# A nanobody against the strand and helices of ferrous iron transport protein A

The chemical problem at this site was to satisfy two kinds of surface at once. A β-strand offered backbone groups for hydrogen bonding, while nearby leucines offered nonpolar surface among charged and polar side chains. A binder had to cover the nonpolar patches without leaving polar groups buried and unpaired.

The target was ferrous iron transport protein A from a Gammaproteobacteria bacterium, and the binder was a nanobody. All structures and outcomes here were predicted computationally, and none was tested by experiment.

Target sequence: MISLSMIKQGESARIIRYKSHPPHAHQLQSLGLVPGTVVSIHRVAPLGDPIHLKLRDYDLCLRRDDLECISVAQITR

Starting nanobody: QVQLQESGGGLVQAGGSLRLSCAASERTLSNYAIGWFRQGPGKEREFAAAIAWSTGSTYYADSVKGRFTISRDNDKNTVYLQMNSLKPDDTAVYYCAAGYSAGSGIPLNPQGYPYWGQGTQVTVSS

Residues are numbered sequentially along each chain, without an antibody numbering scheme. Every substitution was made in the binder, and each variant was compared with the template, meaning the best design up to that point.

In the starting model, the binder's CDR3 loop ran along the target's strand, with Ile106 and Leu108 making backbone hydrogen bonds to target Cys61 and Asp59. From CDR2, binder Tyr59 lay against target Pro50 and Cys61, and in the framework, binder Asp62 formed a salt bridge with target Arg43.

## The strand and its flanks

Engineered into the template, Tyr59→Ser + Leu108→Trp loosened predicted binding. The binder's Tyr59 had covered target Pro50 and Cys61, and its Leu108 had fitted against target His52, Asp59, Leu60 and Cys61. The variant had no reliable pose, so lost ring packing and crowding by tryptophan were only plausible explanations.

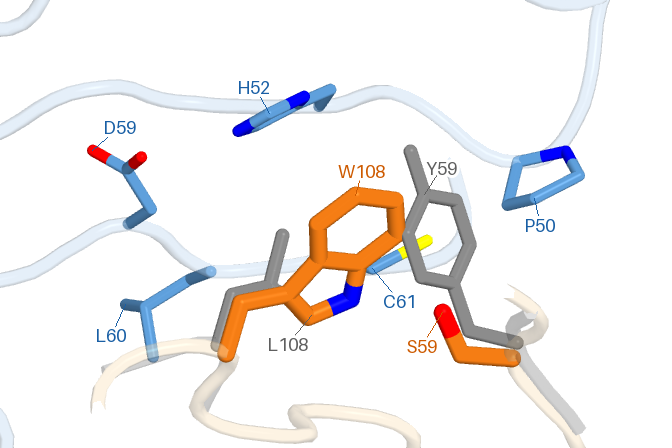
Tyr59→Ser + Leu108→Trp near target Pro50, His52, Asp59, Leu60 and Cys61, with old side chains gray, new ones orange and target residues blue. In every panel, a dashed line is a polar contact in that particular model; the text goes by what most predictions agree on, which may be fewer bonds.

Next, Tyr59→Arg + Gly103→Tyr was examined. Modelled binding was diminished, and the complex could not be placed with confidence. Arginine replaced the ring on target Pro50 and Cys61 with a flexible cation, while tyrosine added bulk where glycine had only grazed target His24 and Asp66. Either could have been responsible.

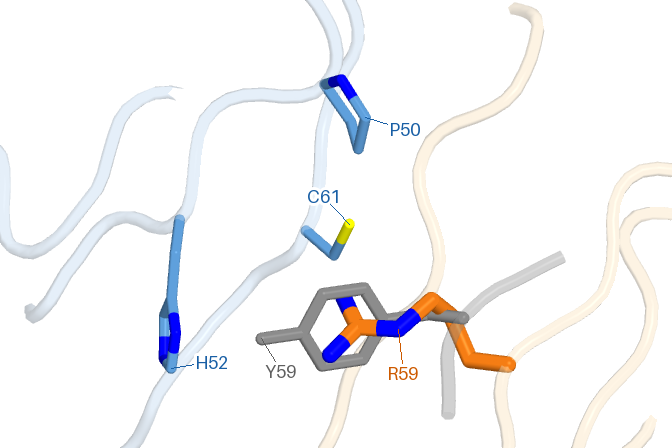
Tyr59→Arg beside target Pro50, His52 and Cys61.

The Ala102→Thr + Ser104→Tyr variant was predicted to bind less tightly than the template. Binder Ala102 had rested on target Gln27 and Leu28, and Ser104 had hydrogen-bonded to target Asp66 and the backbone of Arg63. No trustworthy pose emerged, but tyrosine would probably hold its hydroxyl too far out to replace serine's.

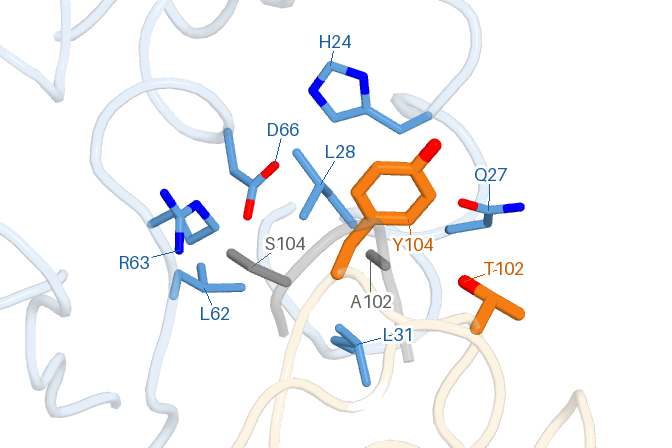
Ala102→Thr + Ser104→Tyr among target Gln27, Leu28, Arg63 and Asp66.

Introducing Tyr59→Val + Ser104→Gln weakened computed binding, again leaving the pose uncertain. Valine offered less surface to target Pro50 and Cys61, and glutamine, though polar, may have been too long for serine's bonds to target Arg63 and Asp66. Their effects could not be separated.

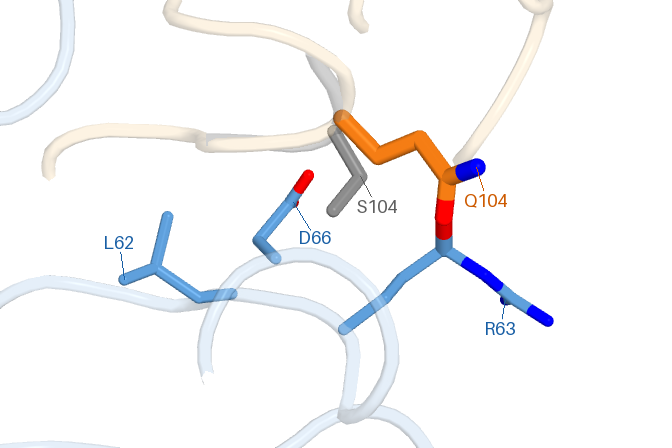
Ser104→Gln beside target Leu62, Arg63 and Asp66.

When Ile106→Val + Leu108→Gly was examined, predicted binding fell, and no dependable pose was found. Both positions had paired with the target's strand through their backbones. Glycine could still do that in principle, but it removed the side chain that had covered target His52 through Cys61 and made the loop more flexible.

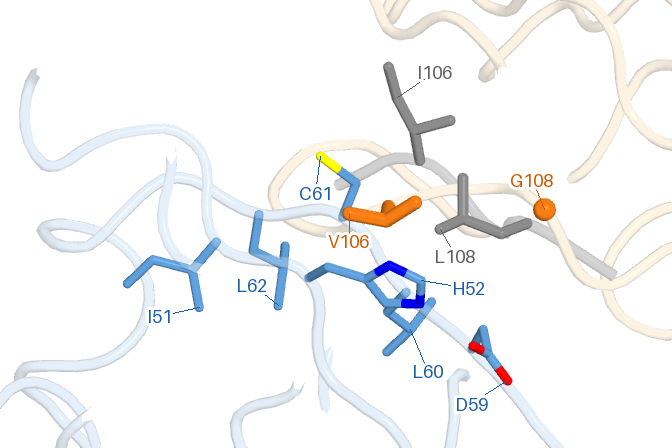
Ile106→Val + Leu108→Gly laid onto the earlier design's pose, near target His52, Asp59, Leu60 and Cys61.

The Ile106→Val + Asn109→Gly variant was expected to bind about as tightly as the template, which was retained. Binder Val106 kept the backbone bond to target Cys61. Gly109 gave up asparagine's packing on target Tyr58 and Asp59 and its bond to the Asp59 backbone, at little apparent cost. Since valine was tolerated here, Leu108→Gly was the likelier cause of the previous loss.

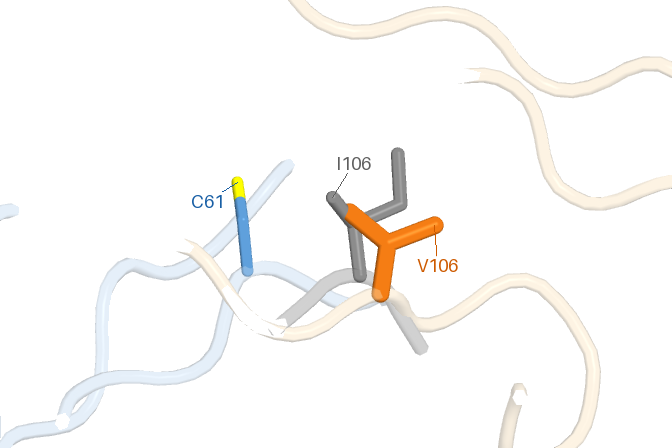
Ile106→Val next to target Cys61.

## CDR3 against the helix and strand

Built into the template, Ser101→Thr + Ala102→Val tightened predicted binding. Binder Val102 kept alanine's contacts with target Gln27 and Leu28 and also reached Leu31 and Leu60, as suits a branched hydrocarbon among leucines. Where serine had hardly met target Gln27, Thr101 now made a backbone hydrogen bond to it, as did Gly103. Binder Asn109 also gained a bond to target Asp59. The credit belonged to the pair, and both were carried forward.

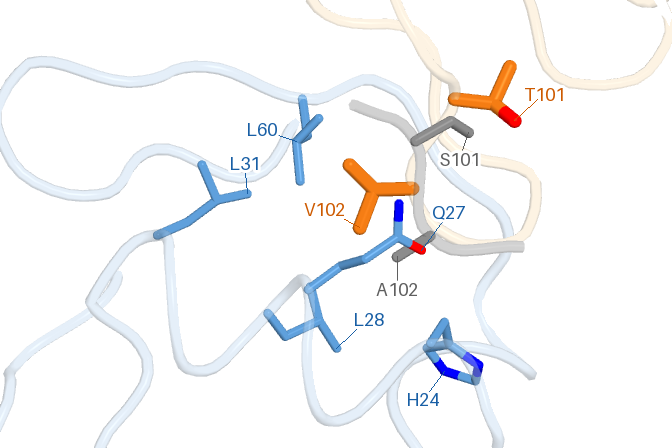
Ser101→Thr + Ala102→Val facing target His24, Gln27, Leu28, Leu31 and Leu60.

Gly112→Ala was examined alone, and modelled binding was essentially unaffected. The new methyl group settled against target Tyr58, which glycine had only brushed. That small contact apparently added little, and the substitution was not kept.

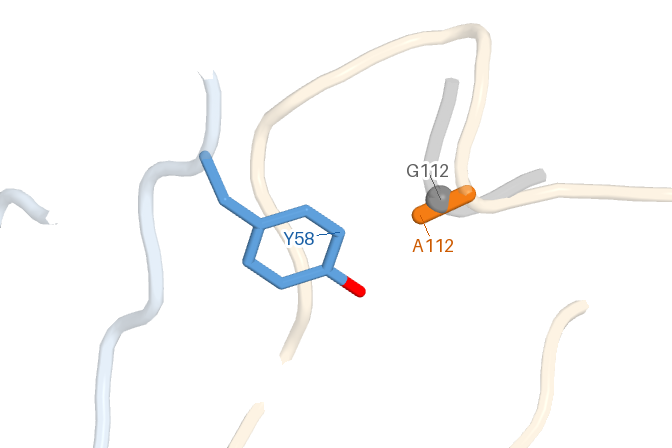
Gly112→Ala beside target Tyr58.

The Ile106→Met variant was computed to bind more tightly and became the template. Methionine preserved the backbone bond to target Cys61 and added side-chain packing on it, perhaps because an unbranched chain could reach where isoleucine and valine had not. Binder Tyr59 gained a hydrogen bond to target His52, and Val102 shifted from target Leu28 toward Leu62. The gain came despite losing binder Ser104's bond to the target Arg63 backbone and Pro107's packing on target Leu60.

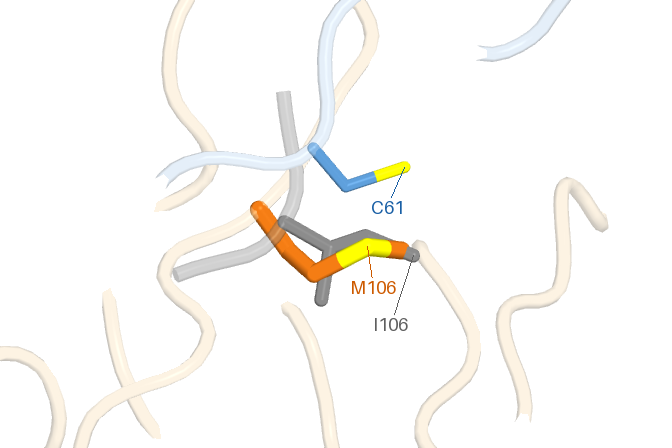
Ile106→Met next to target Cys61.

Engineered into this template, Val102→His + Asn109→Arg greatly loosened predicted binding, and the pose became unreliable. Histidine put a larger, polar ring where valine had met target Leu31 and Leu62, and arginine replaced asparagine's contacts with target Tyr58 and Asp59. The earlier tolerance of glycine at 109 cast suspicion on histidine, although arginine could have caused trouble of its own.

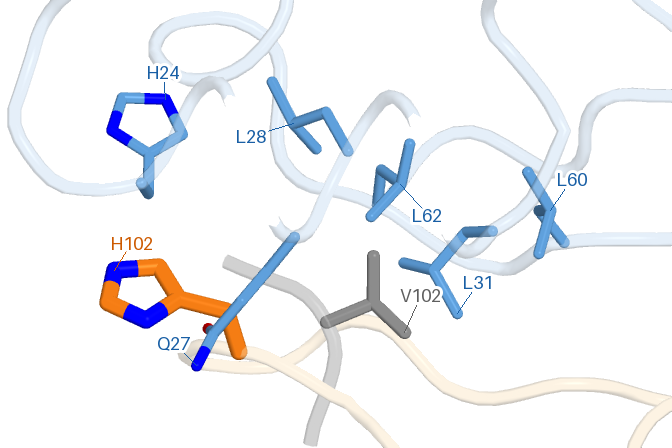
Val102→His among target His24, Gln27, Leu28, Leu31, Leu60 and Leu62.

## CDR2 and the tip of CDR3

Tyr59→His + Thr101→Ser was examined next, and computed binding was sharply diminished. In this template, binder Tyr59 had hydrogen-bonded to target Arg43 and His52 and packed on both, along with Pro50 and Cys61. The shorter histidine retained only the Cys61 contact. Binder positions 101 and 103 lost their backbone bonds to target Gln27, and Ser104 lost a bond to target Asp66. With both regions disturbed, neither substitution could be blamed alone.

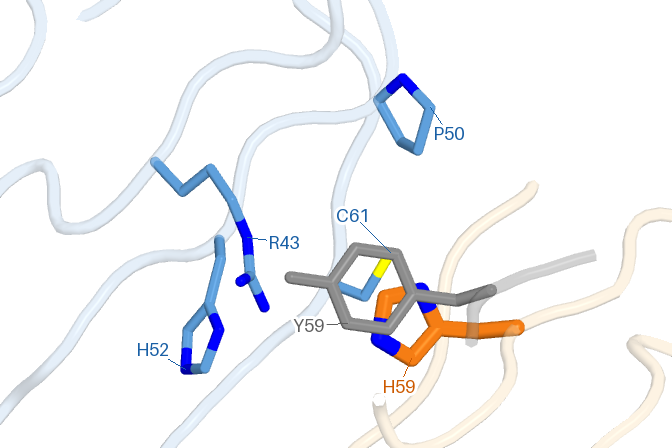
Tyr59→His near target Arg43, Pro50, His52 and Cys61.

The Gly105→Val + Met106→Ile variant was predicted to bind less tightly than the template. Isoleucine kept the backbone bond to target Cys61 but surrendered methionine's packing, reversing an earlier gain. Binder Val105 made new contacts with target Gln27, Leu28 and Leu62, while Val102 lost target Leu31 and Leu62 and Thr101 lost its bond to Gln27. The two valines may have competed for the same space.

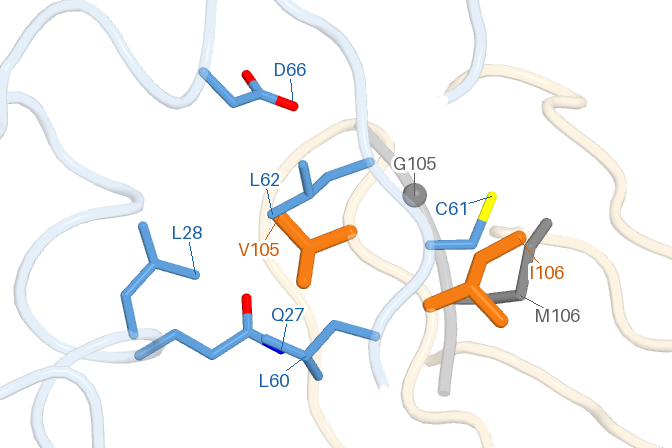
Gly105→Val + Met106→Ile near target Gln27, Leu28, Cys61 and Leu62.

Adding Ser57→Met + Gly112→Ser strengthened modelled binding, and both were carried forward. Binder Ser57 had scarcely reached target Arg63, whereas methionine stretched across target Pro50, Cys61, Leu62 and Arg63. Ser112 only skimmed target Tyr58. Methionine's new packing was therefore the likelier source of the gain, though it was never tested alone.

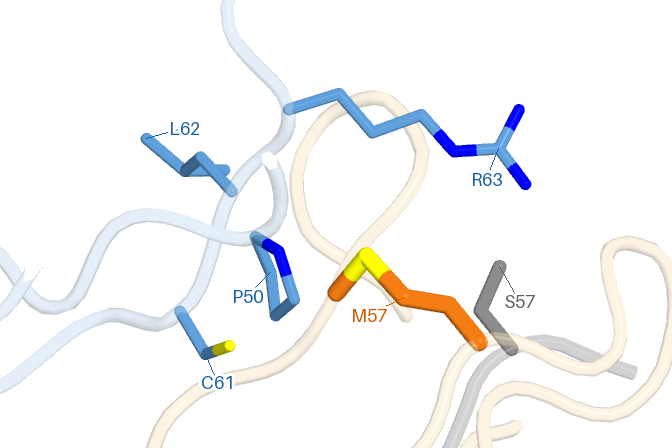
Ser57→Met beside target Pro50, Cys61, Leu62 and Arg63.

When Thr58→Tyr + Tyr100→Lys was examined, predicted binding was about the same, and the template stood. Binder position 58 remained at the fringe of target Pro50, and position 100 had no persistent target contact with either side chain.

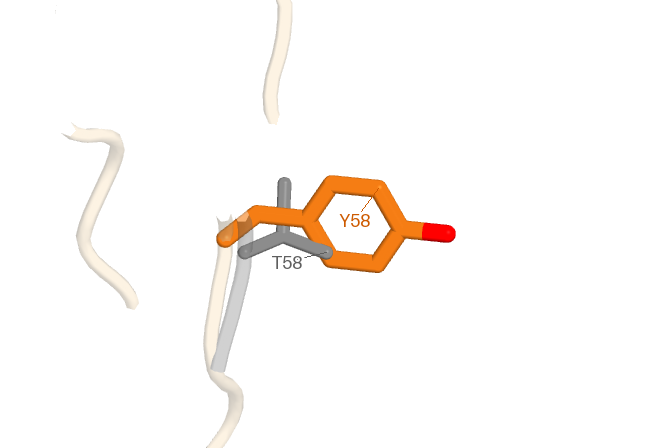
Thr58→Tyr, with no target residue close enough to be drawn.

## The CDR3 backbone and its surroundings

The Ser104→Pro + Gly105→Ile variant was expected to bind far less tightly. Proline has neither a hydroxyl nor a backbone NH, and it merely packed on target Arg63 and Asp66, losing serine's hydrogen bonds to Asp66. Binder Ile105 reached target His24, Gln27 and Leu28 but, like valine there, coincided with Val102 leaving target Leu31 and Leu62.

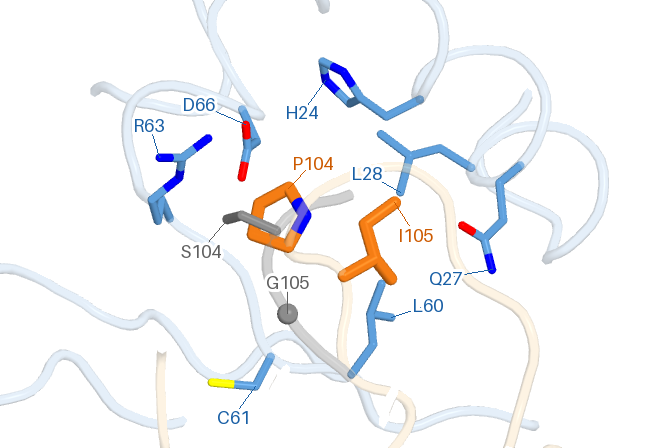
Ser104→Pro + Gly105→Ile near target His24, Gln27, Leu28, Arg63 and Asp66.

Engineered into the template, Thr58→Tyr + Ser104→Pro also loosened computed binding severely. Binder Pro104 touched target Asp66 without hydrogen-bonding to it, and Asn109 lost a bond to target Asp59. Because tyrosine at binder position 58 stayed peripheral and had been tolerated before, proline was the probable cause.

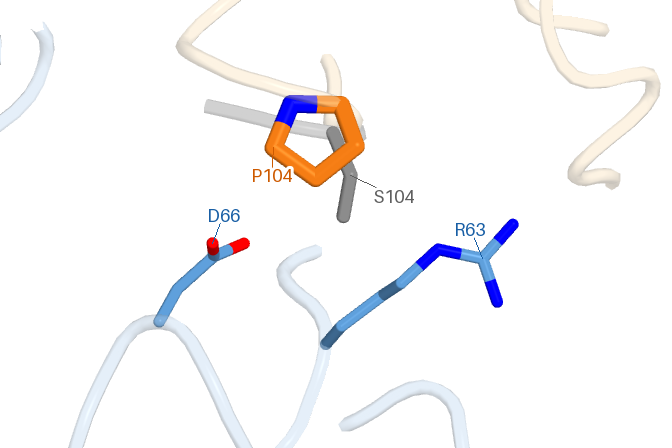
Ser104→Pro beside target Arg63 and Asp66.

Gly99→Val + Ser104→Pro was examined, and modelled binding was heavily diminished. The hydrogen bonds to target Asp66 were again absent. Binder position 99 had no steady contact before or after, yet Met57 lost target Cys61, Thr101 its bond to target Gln27, and Val102 target Leu31. Proline's presence obscured valine's share of the effect.

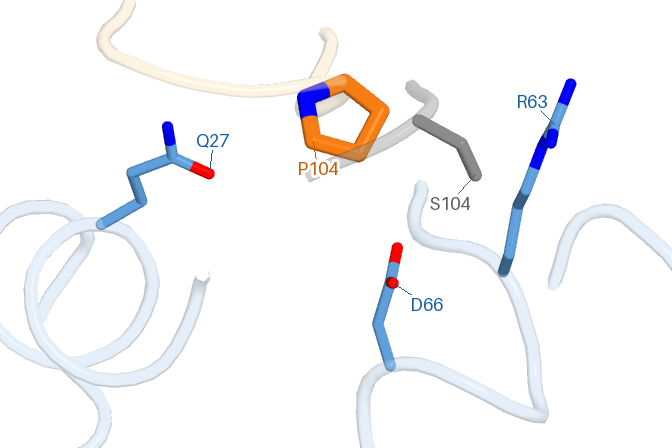
Ser104→Pro with target Gln27, Arg63 and Asp66.

The Tyr100→Lys + Pro110→Ala variant was predicted to bind about as tightly as the template and was not adopted. Neither binder position engaged the target consistently before or after, which fitted the unchanged outcome.

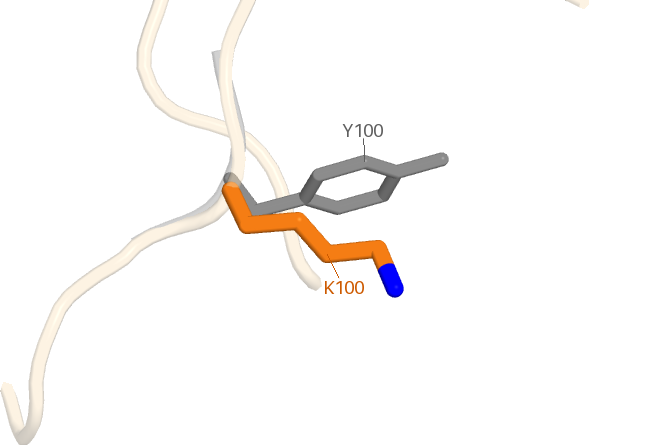
Tyr100→Lys, with no target residue near enough to show.

Introducing Gly99→Val + Tyr100→Lys greatly weakened predicted binding. Direct contacts did not explain this, since neither position held any steadily. Elsewhere, binder Met57 lost target Cys61, Thr101 lost its bond to target Gln27, and Val102 moved from target Leu62 toward His24 and Leu28. Lysine had twice been tolerated, so valine was implicated, perhaps because the loop needed glycine's small size or backbone freedom.

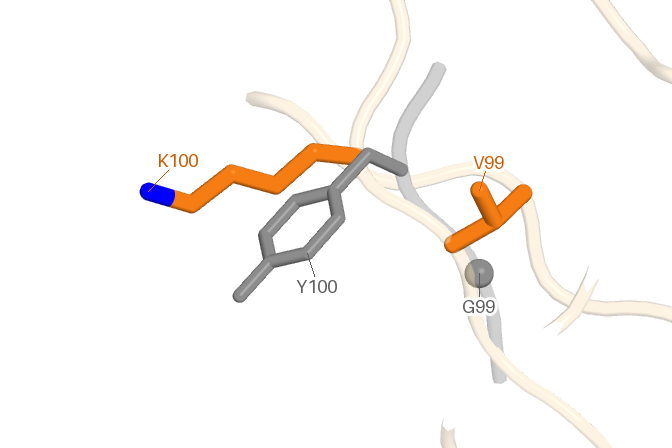
Gly99→Val + Tyr100→Lys, with no target residue within drawing range.

## The whole interface

The best design carried Ser57→Met + Ser101→Thr + Ala102→Val + Ile106→Met + Gly112→Ser. It was predicted to bind far more tightly than the starting nanobody, with a confidently modelled interface.

Final nanobody: QVQLQESGGGLVQAGGSLRLSCAASERTLSNYAIGWFRQGPGKEREFAAAIAWSTGMTYYADSVKGRFTISRDNDKNTVYLQMNSLKPDDTAVYYCAAGYTVGSGMPLNPQSYPYWGQGTQVTVSS

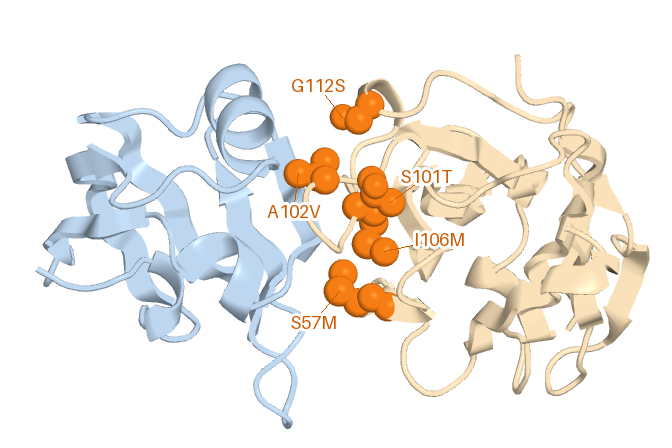
The final complex, with the target pale blue, the binder pale orange and side chains that differ from the start as orange spheres.

The predictions favored a binder whose positions 106 and 108 paired with the backbone of target Cys61 and Asp59, with leucine at 108 and methionines at 57 and 106 covering the surface around Cys61. They favored tyrosine at binder position 59, where it could both pack and hydrogen-bond to target His52. Toward the helix, they favored a compact nonpolar valine at 102 among the target's leucines, together with threonine at 101 and backbone bonds to target Gln27. At 104, they favored serine, a small hydrogen-bond donor for target Asp66.

Binder positions 58, 100, 110 and 112 appeared tolerant of the substitutions tried. The predictions argued against proline or long side chains at 104, replacing Tyr59 or Leu108, a polar ring at 102, and branched side chains in place of Gly99 or Gly105, although these judgments rested on paired substitutions.